The target is a bacterial VOC domain-containing protein.

Target sequence: MDWTLEVVVVPVSDLDRSKRFYSEQLGFTVDHDTTFGEDTRIMQLTPPGSGCSIVMGKGIVKGEPGTLKGVQLVVSDLEKARAQLLERGVEVGEIVRMNEADGGSFLFFDDPDGNSWAVQEIKARGTGGEWK

Starting minibinder sequence: SRGDRRRILKLLEEYLEVLEEMLEEGAEEEEIERVIDELFRRVMRLAKESEDELVKELGLVFKSVYSLYKASGDSKAFARVLREVIEYYKKKFQ

Computed backbone of the complex, before any changes:
């Protein structure tokens, strides 16, 4: 039996600001951005090639903005990813290289609310997401 | 298909009615959650099996609503948002 992680809820304070960050600066696809009634807005975004999405909203949420920690993305080329993030205005540190093995390199950034993300390099995934 | 649209709306309306009654009667949160989980499974099945683009969209939106409910535990907010979703898609399906 396969298990898949499908959704991570990201607690944010400003949906427009967060939508710009995740869609324009990180390049996530906006799956939907839907407003219901007077006070409810819900959106879902998916990283390119991912089977897992993030969800954020207002009107049916709780928790303090910026409290999500320890979520990790994988890319095939951290130097290229870092350059794109810097070009798009994301504050990122230097790439941390822990060993020579594939998967031993990371970078980190926060979203506008302080939710923290890590990005691991797995060069084997350069084949268009054939390996998760 | 129009049949899929009617079927998914009917399913949502039936469960909303049950949920609103449970909330009014002070049902245990655990029982309310089981009903919401059952609704989720049925909505996802209908959406996956349908070729109707708006039914698929509703499934996607509902999945987001459900995820927010599971994170918050707020069954009253879930019922209110479910009513809003039903009204939104009734209009869109016309």
């Amino acid at each position: 039996m396969d298990w898949t992680l499908e959704v991570v809820v990201v607690p944010v304070s400003d949906l427009d600001r967060s939508k710009r960050f995740y869609s324009e600066q990180l390049g996530f696809t906006v799956d939907h951005d839907t407003t219901f009634g007077e006070d409810t807005r819900i959106m879902q975004l998916t990283p390119p090639g991912s089977g897992c999405s993030i969800v954020m909203g207002k009107g049916i949420v709780k928790g303090e903005p910026g409290t999500l920690k320890g979520v990790q993305l994988v890319v095939s080329d951290l130097e290229k990813a870092r350059a794109q993030l810097l070009e798009r205005g994301v504050e990122v540190g230097e790439i941390v290289r822990m060993n020579e093995a594939d998967g031993g390199s990371f970078l980190f950034f926060d979203d506008p609310d302080g939710n923290s993300w890590a990005v691991q390099e797995i060069k084997a995934r350069g084949t268009g997401g054939e390996w998760k | 298909s129009r049949g899929d649209r009617r079927r998914i709306l009917k399913l949502l309306e039936e469960y909303l009615e049950v949920l609103e009654e449970m909330l009014e009667e002070g049902a245990e949160e655990e029982e309310i959650e089981r009903v919401i989980d059952e609704l989720f499974r049925r909505v996802m099945r209908l959406a996956k099996e349908s070729e109707d683009e708006l039914v698929k969209e509703l499934g996607l939106v509902f999945k987001s609503v459900y995820s927010l409910y599971k994170a918050s535990g707020d069954s009253k907010a879930f019922a209110r948002v479910l009513r809003e979703v039903i009204e939104y898609y009734k209009k869109k399906f016309q």

All structures and effects described here are computed predictions for the binding interface, not measurements.

What happens when the binder's helix 3 takes L68F and Y69F? The pair is predicted to weaken binding relative to the starting design, which remains the reference. F68 keeps the leucine's contacts with target V9, I42, V55 and I60 and adds M56, G57 and V61, while F69 gives up a faint touch on I60. Binder L60 loses target D31 and H32, and binder S64 loses V55, so the larger ring may displace the helix.

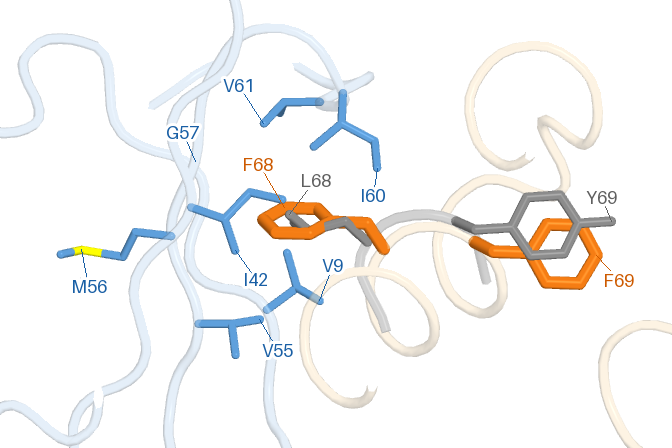
L68F and Y69F near target V9, I42, V55 and I60, with old side chains gray, new ones orange and target residues blue. Here and below, any dashes link polar atoms that lie close in one sampled model; the text counts only contacts that most of the models share.

How do K63G, A71G and A77N fare together? They bring a large predicted loss, and the binder cannot be placed with confidence. In the reference, K63 forms a salt bridge with target E6, while A71 and A77 rest on target V9 and I60. The glycines remove side chains and could loosen helix 3, though no single mutation can be blamed.

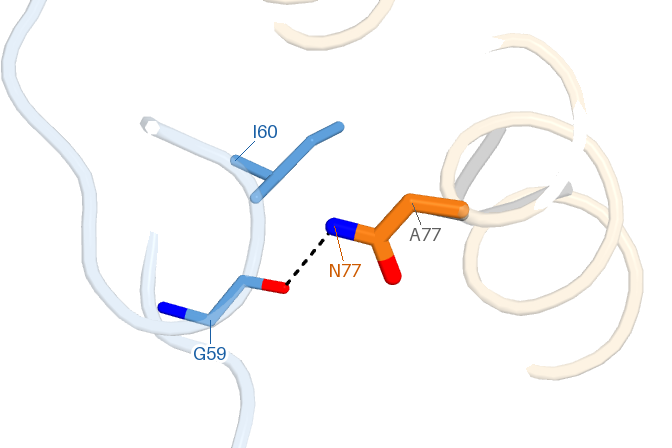
A77N beside target G59 and I60.

What about L60M with A71D, both in helix 3? This mutant is predicted to strengthen binding and becomes the reference. M60 lies against target D31 and H32 as leucine did, and D71 takes alanine's place on target V9. Flexible methionine may fit better, but the unchanged partners leave the gain unexplained.

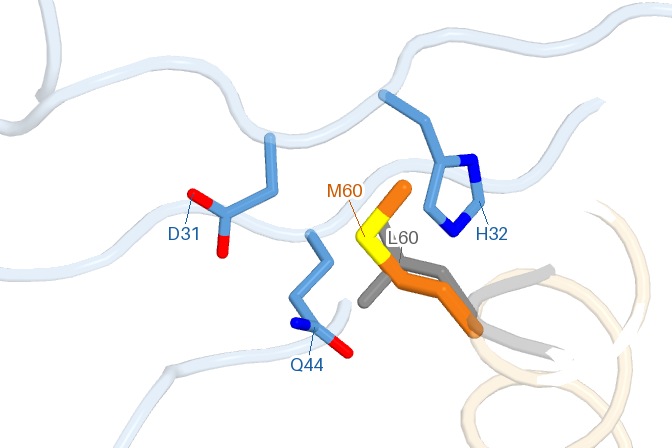
L60M with target D31, H32 and Q44.

What follows from V61W, S67M and F78L? Predicted binding weakens sharply, with no dependable binding arrangement. Binder V61 sat against target H32 and F36, S67 against V7, and F78 against I60. Tryptophan and methionine both add bulk where helix 3 meets the target's strands, so crowding is plausible.

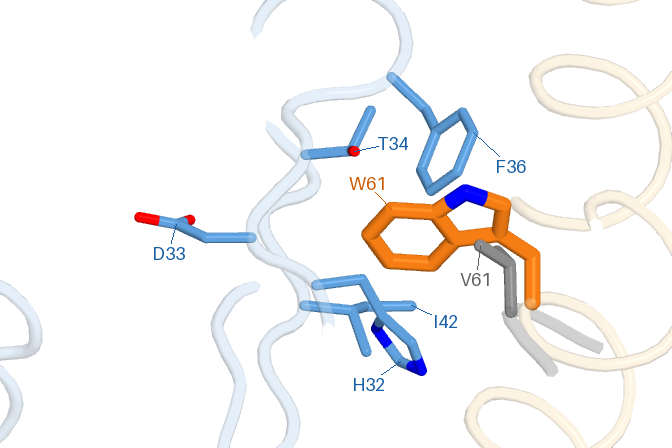
V61W among target H32, T34, F36 and I42.

Where do K63H, S72A and F78L leave the design? Predicted binding is about unchanged, and the reference stays. H63 trades the salt bridge to target E6 for contact with V7, while A72 and L78 keep their predecessors' partners, target V61 and I60. Since F78L is tolerated here, the previous mutant's loss more likely came from V61W or S67M.

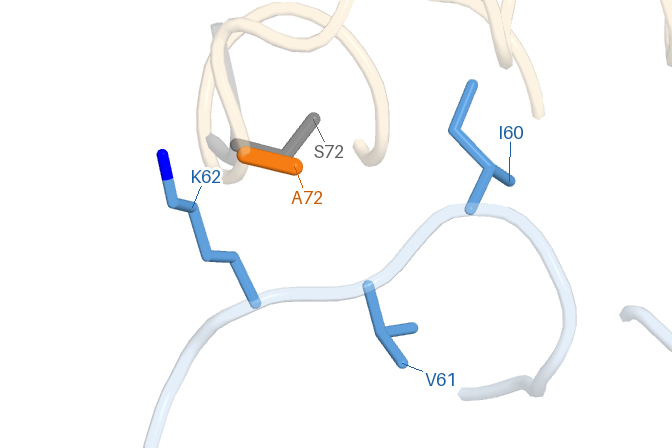
S72A next to target I60, V61 and K62.

What does K63F do alone? It gives a predicted loss. Phenylalanine leans on target V7 but cannot pair with the negative charge of E6, apparently a poor exchange. Histidine made the same trade without a net cost, perhaps because it is smaller and polar, or because its companion mutations compensated.

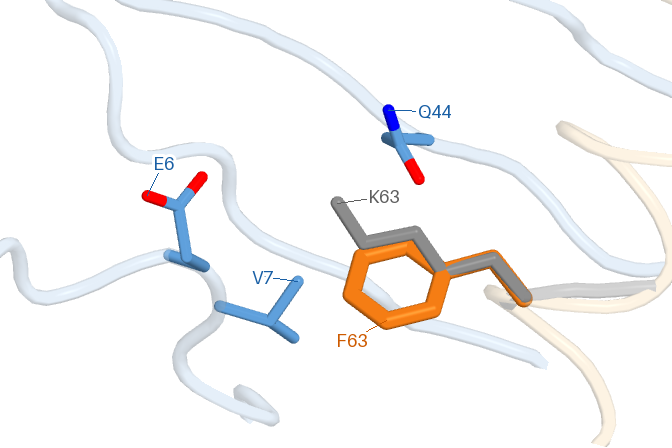
K63F near target E6, V7 and Q44.

And E84R, a charge reversal in helix 4? Binding is predicted to weaken. Arginine stays against target F36 and forms a salt bridge with D39, but glutamate's hydrogen bond to target T40 disappears. The new charge pair seems not to make up for it.

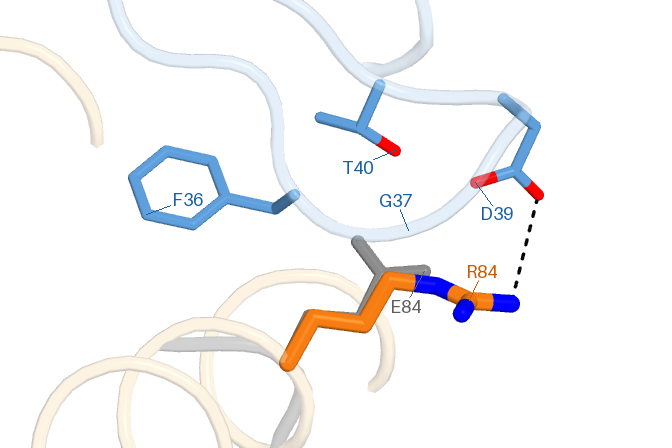
E84R with target F36, D39 and T40.

How does Y88H combine with K63H and S72A? The result is a predicted loss. H63 again exchanges target E6 for V7, and A72 touches target K62 as well as V61. Tyrosine at 88 covered target T34 and F36, whereas histidine reaches only F36. Because the other two mutations appeared in a neutral mutant, the smaller ring is the likeliest cause.

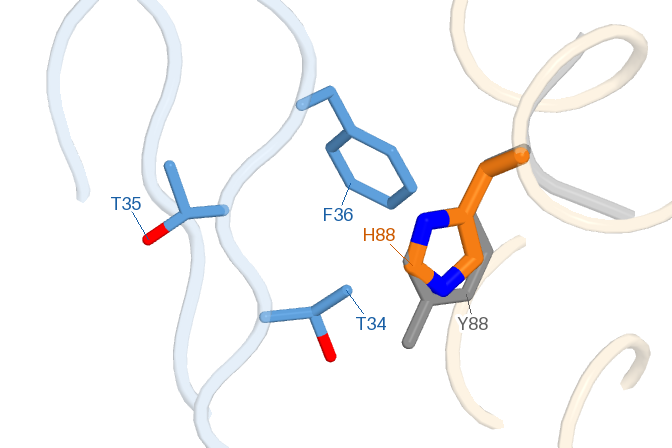
Y88H beside target T34 and F36.

What if R5Q accompanies the reversions M60L and D71A? The three are predicted to weaken binding. Position 5, in helix 1, has no lasting target contact either way. Positions 60 and 71 keep their partners, but binder S72 slips off target V61. This supports the value of M60 and D71 as a pair without separating them.

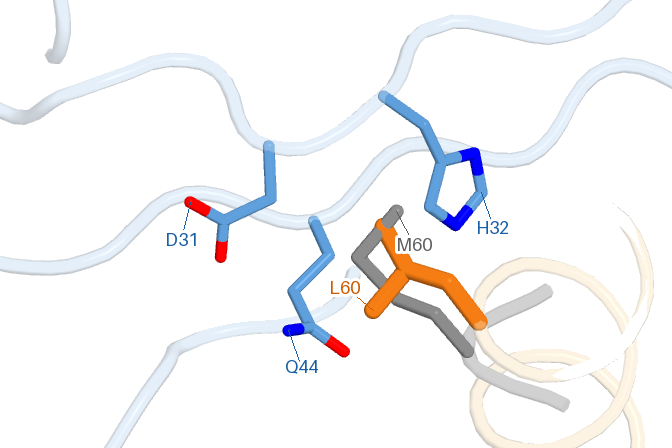
M60L with target D31, H32 and Q44.

What comes of Y69W, D71E and R80Q? A loss is predicted. W69 only grazes target I60, as tyrosine did, and E71 remains on target V9. The clearest change is in helix 4, where R80 hydrogen bonded to target T40 and the backbone of G59. The shorter glutamine holds neither, which may account for the result.

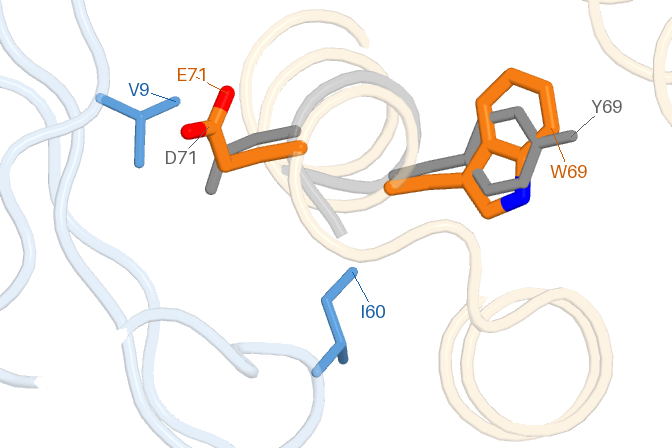
D71E and Y69W near target V9 and I60.

What is the effect of R80Y by itself? It is predicted to weaken binding. Tyrosine merely brushes target T40 and replaces neither of arginine's hydrogen bonds. Binder E84 also loses its bond to T40, and binder S72 its contact with target V61. As with glutamine, arginine's long, flexible hydrogen bond donor appears to be missed.

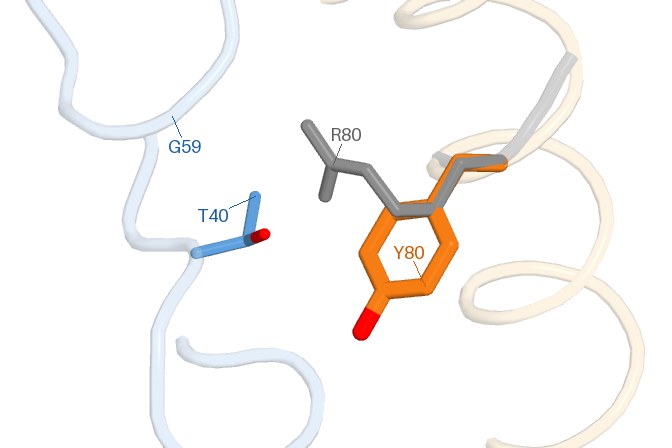
R80Y beside target T40 and G59.

How does the design respond to L68N? The predicted loss is large, and no reliable complex emerges. Leucine sat in a hydrophobic patch formed by target V9, I42, V55 and I60. Asparagine is similar in size, but burying its polar amide among these side chains is probably costly.

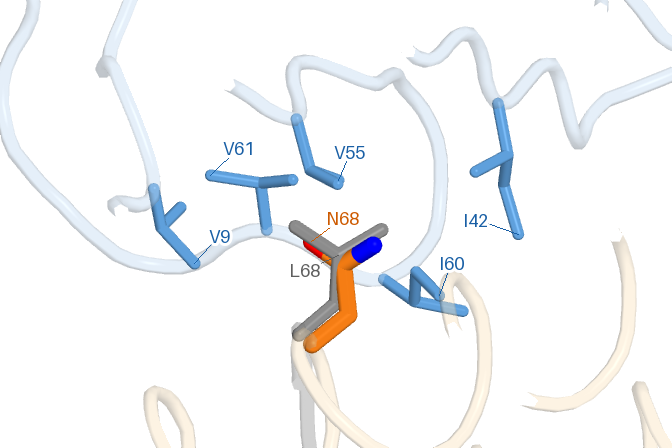
L68N among target V9, I42, V55 and I60.

What about S64Q, one helical turn away? It is predicted to weaken binding greatly, leaving the binder's position uncertain. Serine hydrogen bonded to target H32 and Q44 while touching V55. Glutamine can also form hydrogen bonds, but is probably too long for this space.

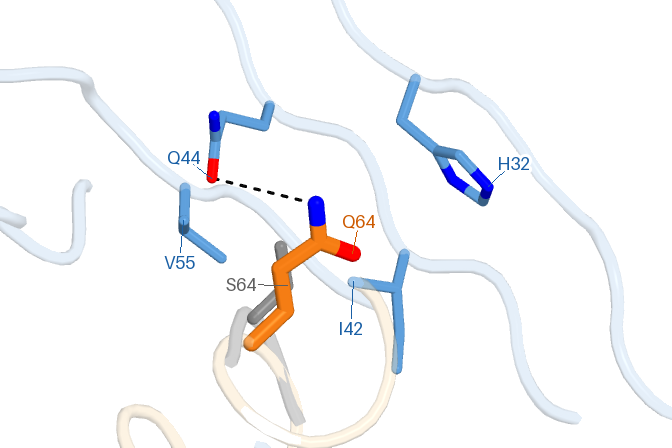
S64Q with target H32, Q44 and V55.

What do F78H and V81I do in helix 4? Together they produce a predicted loss. I81 keeps valine's contacts with target T40 and I60, but H78 drops phenylalanine's contact with I60. Elsewhere, binder K63 gains target V7 and binder S72 loses target V61. Leucine was tolerated at 78, so histidine's polarity may be responsible, although the added bulk at 81 could contribute.

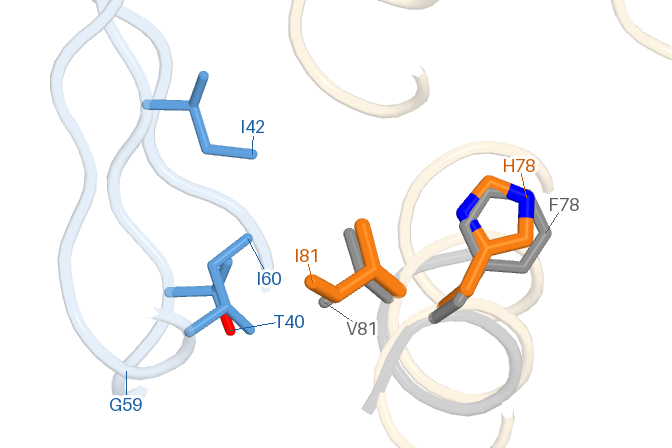
V81I and F78H near target T40, I42 and I60.

How does S67A compare with the reference? It brings a predicted gain and is carried forward. Serine pressed against target V7, whereas alanine only skims V7 and V9, so extra packing is not the explanation. Alanine favors helices and removes a hydroxyl from beside these valines, and either effect could help.

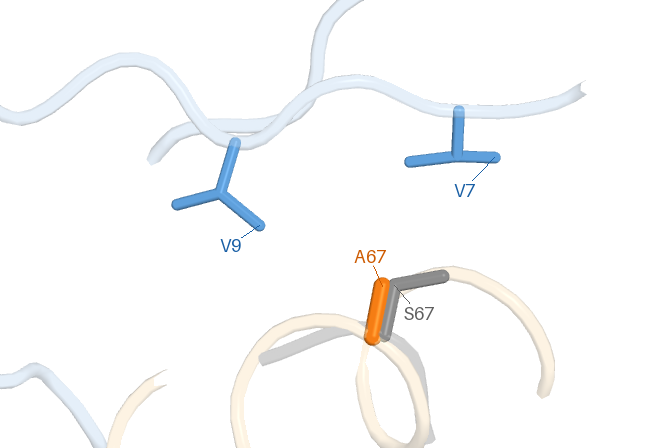
S67A beside target V7 and V9.

What happens with E13R, V65F and S72A? They are predicted to strengthen binding, making this mutant the reference. F65 extends valine's contact with target I42 to include I60, A72 stays on target V61, and position 13 remains without a steady partner. Binder L68 picks up target M56, though R80 loses its bond to target T40. Fuller hydrophobic packing by F65 is a plausible cause, but that mutation is not tested alone.

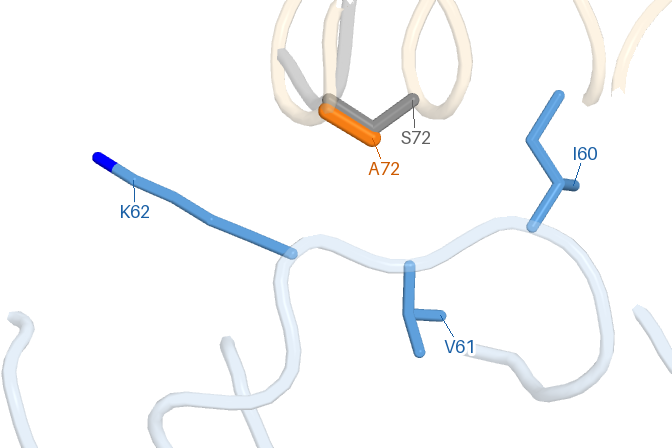
S72A with target I60, V61 and K62.

What results from F65K, Y69M and E84D? A large loss is predicted, and the complex can no longer be modelled confidently. F65 lay on target I42 and I60, Y69 now also rested on I60, and E84 hydrogen bonded to target T40. Putting a charge against the isoleucines seems the most disruptive change, though the shorter aspartate may also miss T40.

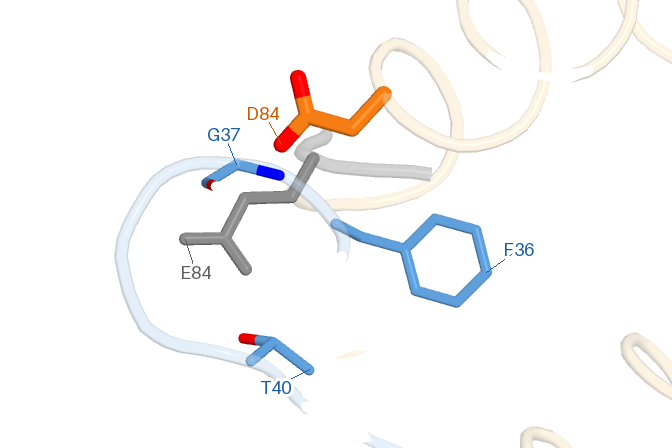
E84D near target F36 and T40.

How do L68R and A72Y fare? Predicted binding falls steeply, with no trustworthy placement of the binder. L68 was nestled among target V9, I42, V55, M56 and I60, and A72 touched target V61. Arginine, like asparagine, probably suits that hydrophobic patch badly, and tyrosine may crowd the neighboring loop.

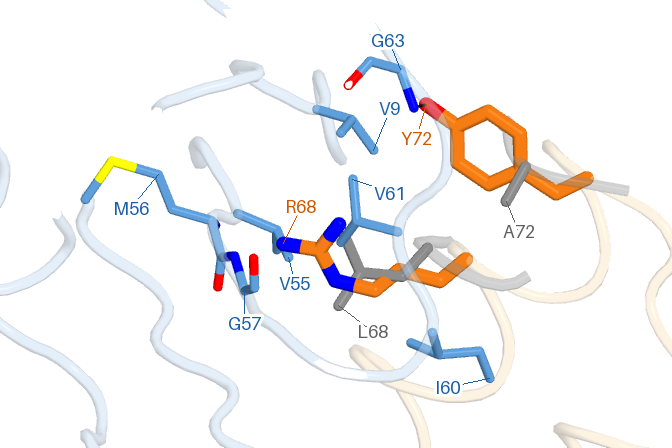
L68R and A72Y among target V9, V55, I60 and V61.

The best design overall carries E13R, L60M, V65F, S67A, A71D and S72A. It has a confidently modelled interface and a large predicted gain in binding over the start.

Final sequence: SRGDRRRILKLLREYLEVLEEMLEEGAEEEEIERVIDELFRRVMRLAKESEDELVKELGMVFKSFYALYKDAGDSKAFARVLREVIEYYKKKFQ

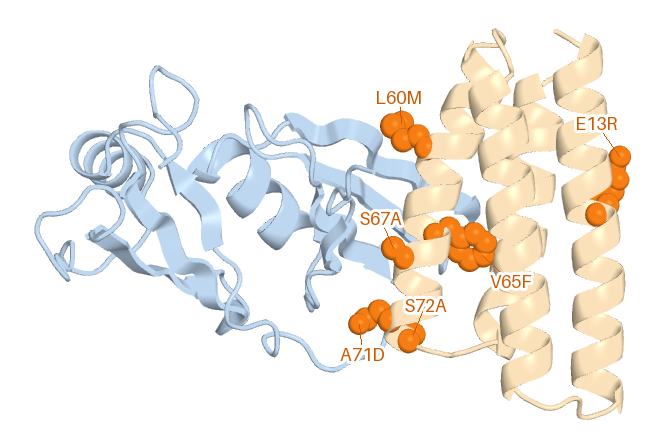
The final complex, with the target pale blue, the binder pale orange and the side chains that differ from the start as orange spheres.

For this target, the predictions favor hydrophobic packing from helices 3 and 4 onto V9, I42, V55 and I60. On the binder, that means leucine at 68, phenylalanine at 65 and phenylalanine or leucine at 78. Small side chains suit the nearby positions: serine at 64 to bond with target H32 and Q44, alanine at 67, and alanine or serine at 72. Binder M60 and D71 are favored as a pair, while binder V61, V85 and Y88 cover target F36.

Around this core, the predictions favor keeping binder K63 for target E6, R80 for the backbone of G59, and E84 for T40. They argue against polar or charged residues at 65 and 68, a longer side chain at 64, and probably bulky ones at 61 and 67. A mutant that adds contacts can still be predicted to bind more weakly when it gives up existing ones.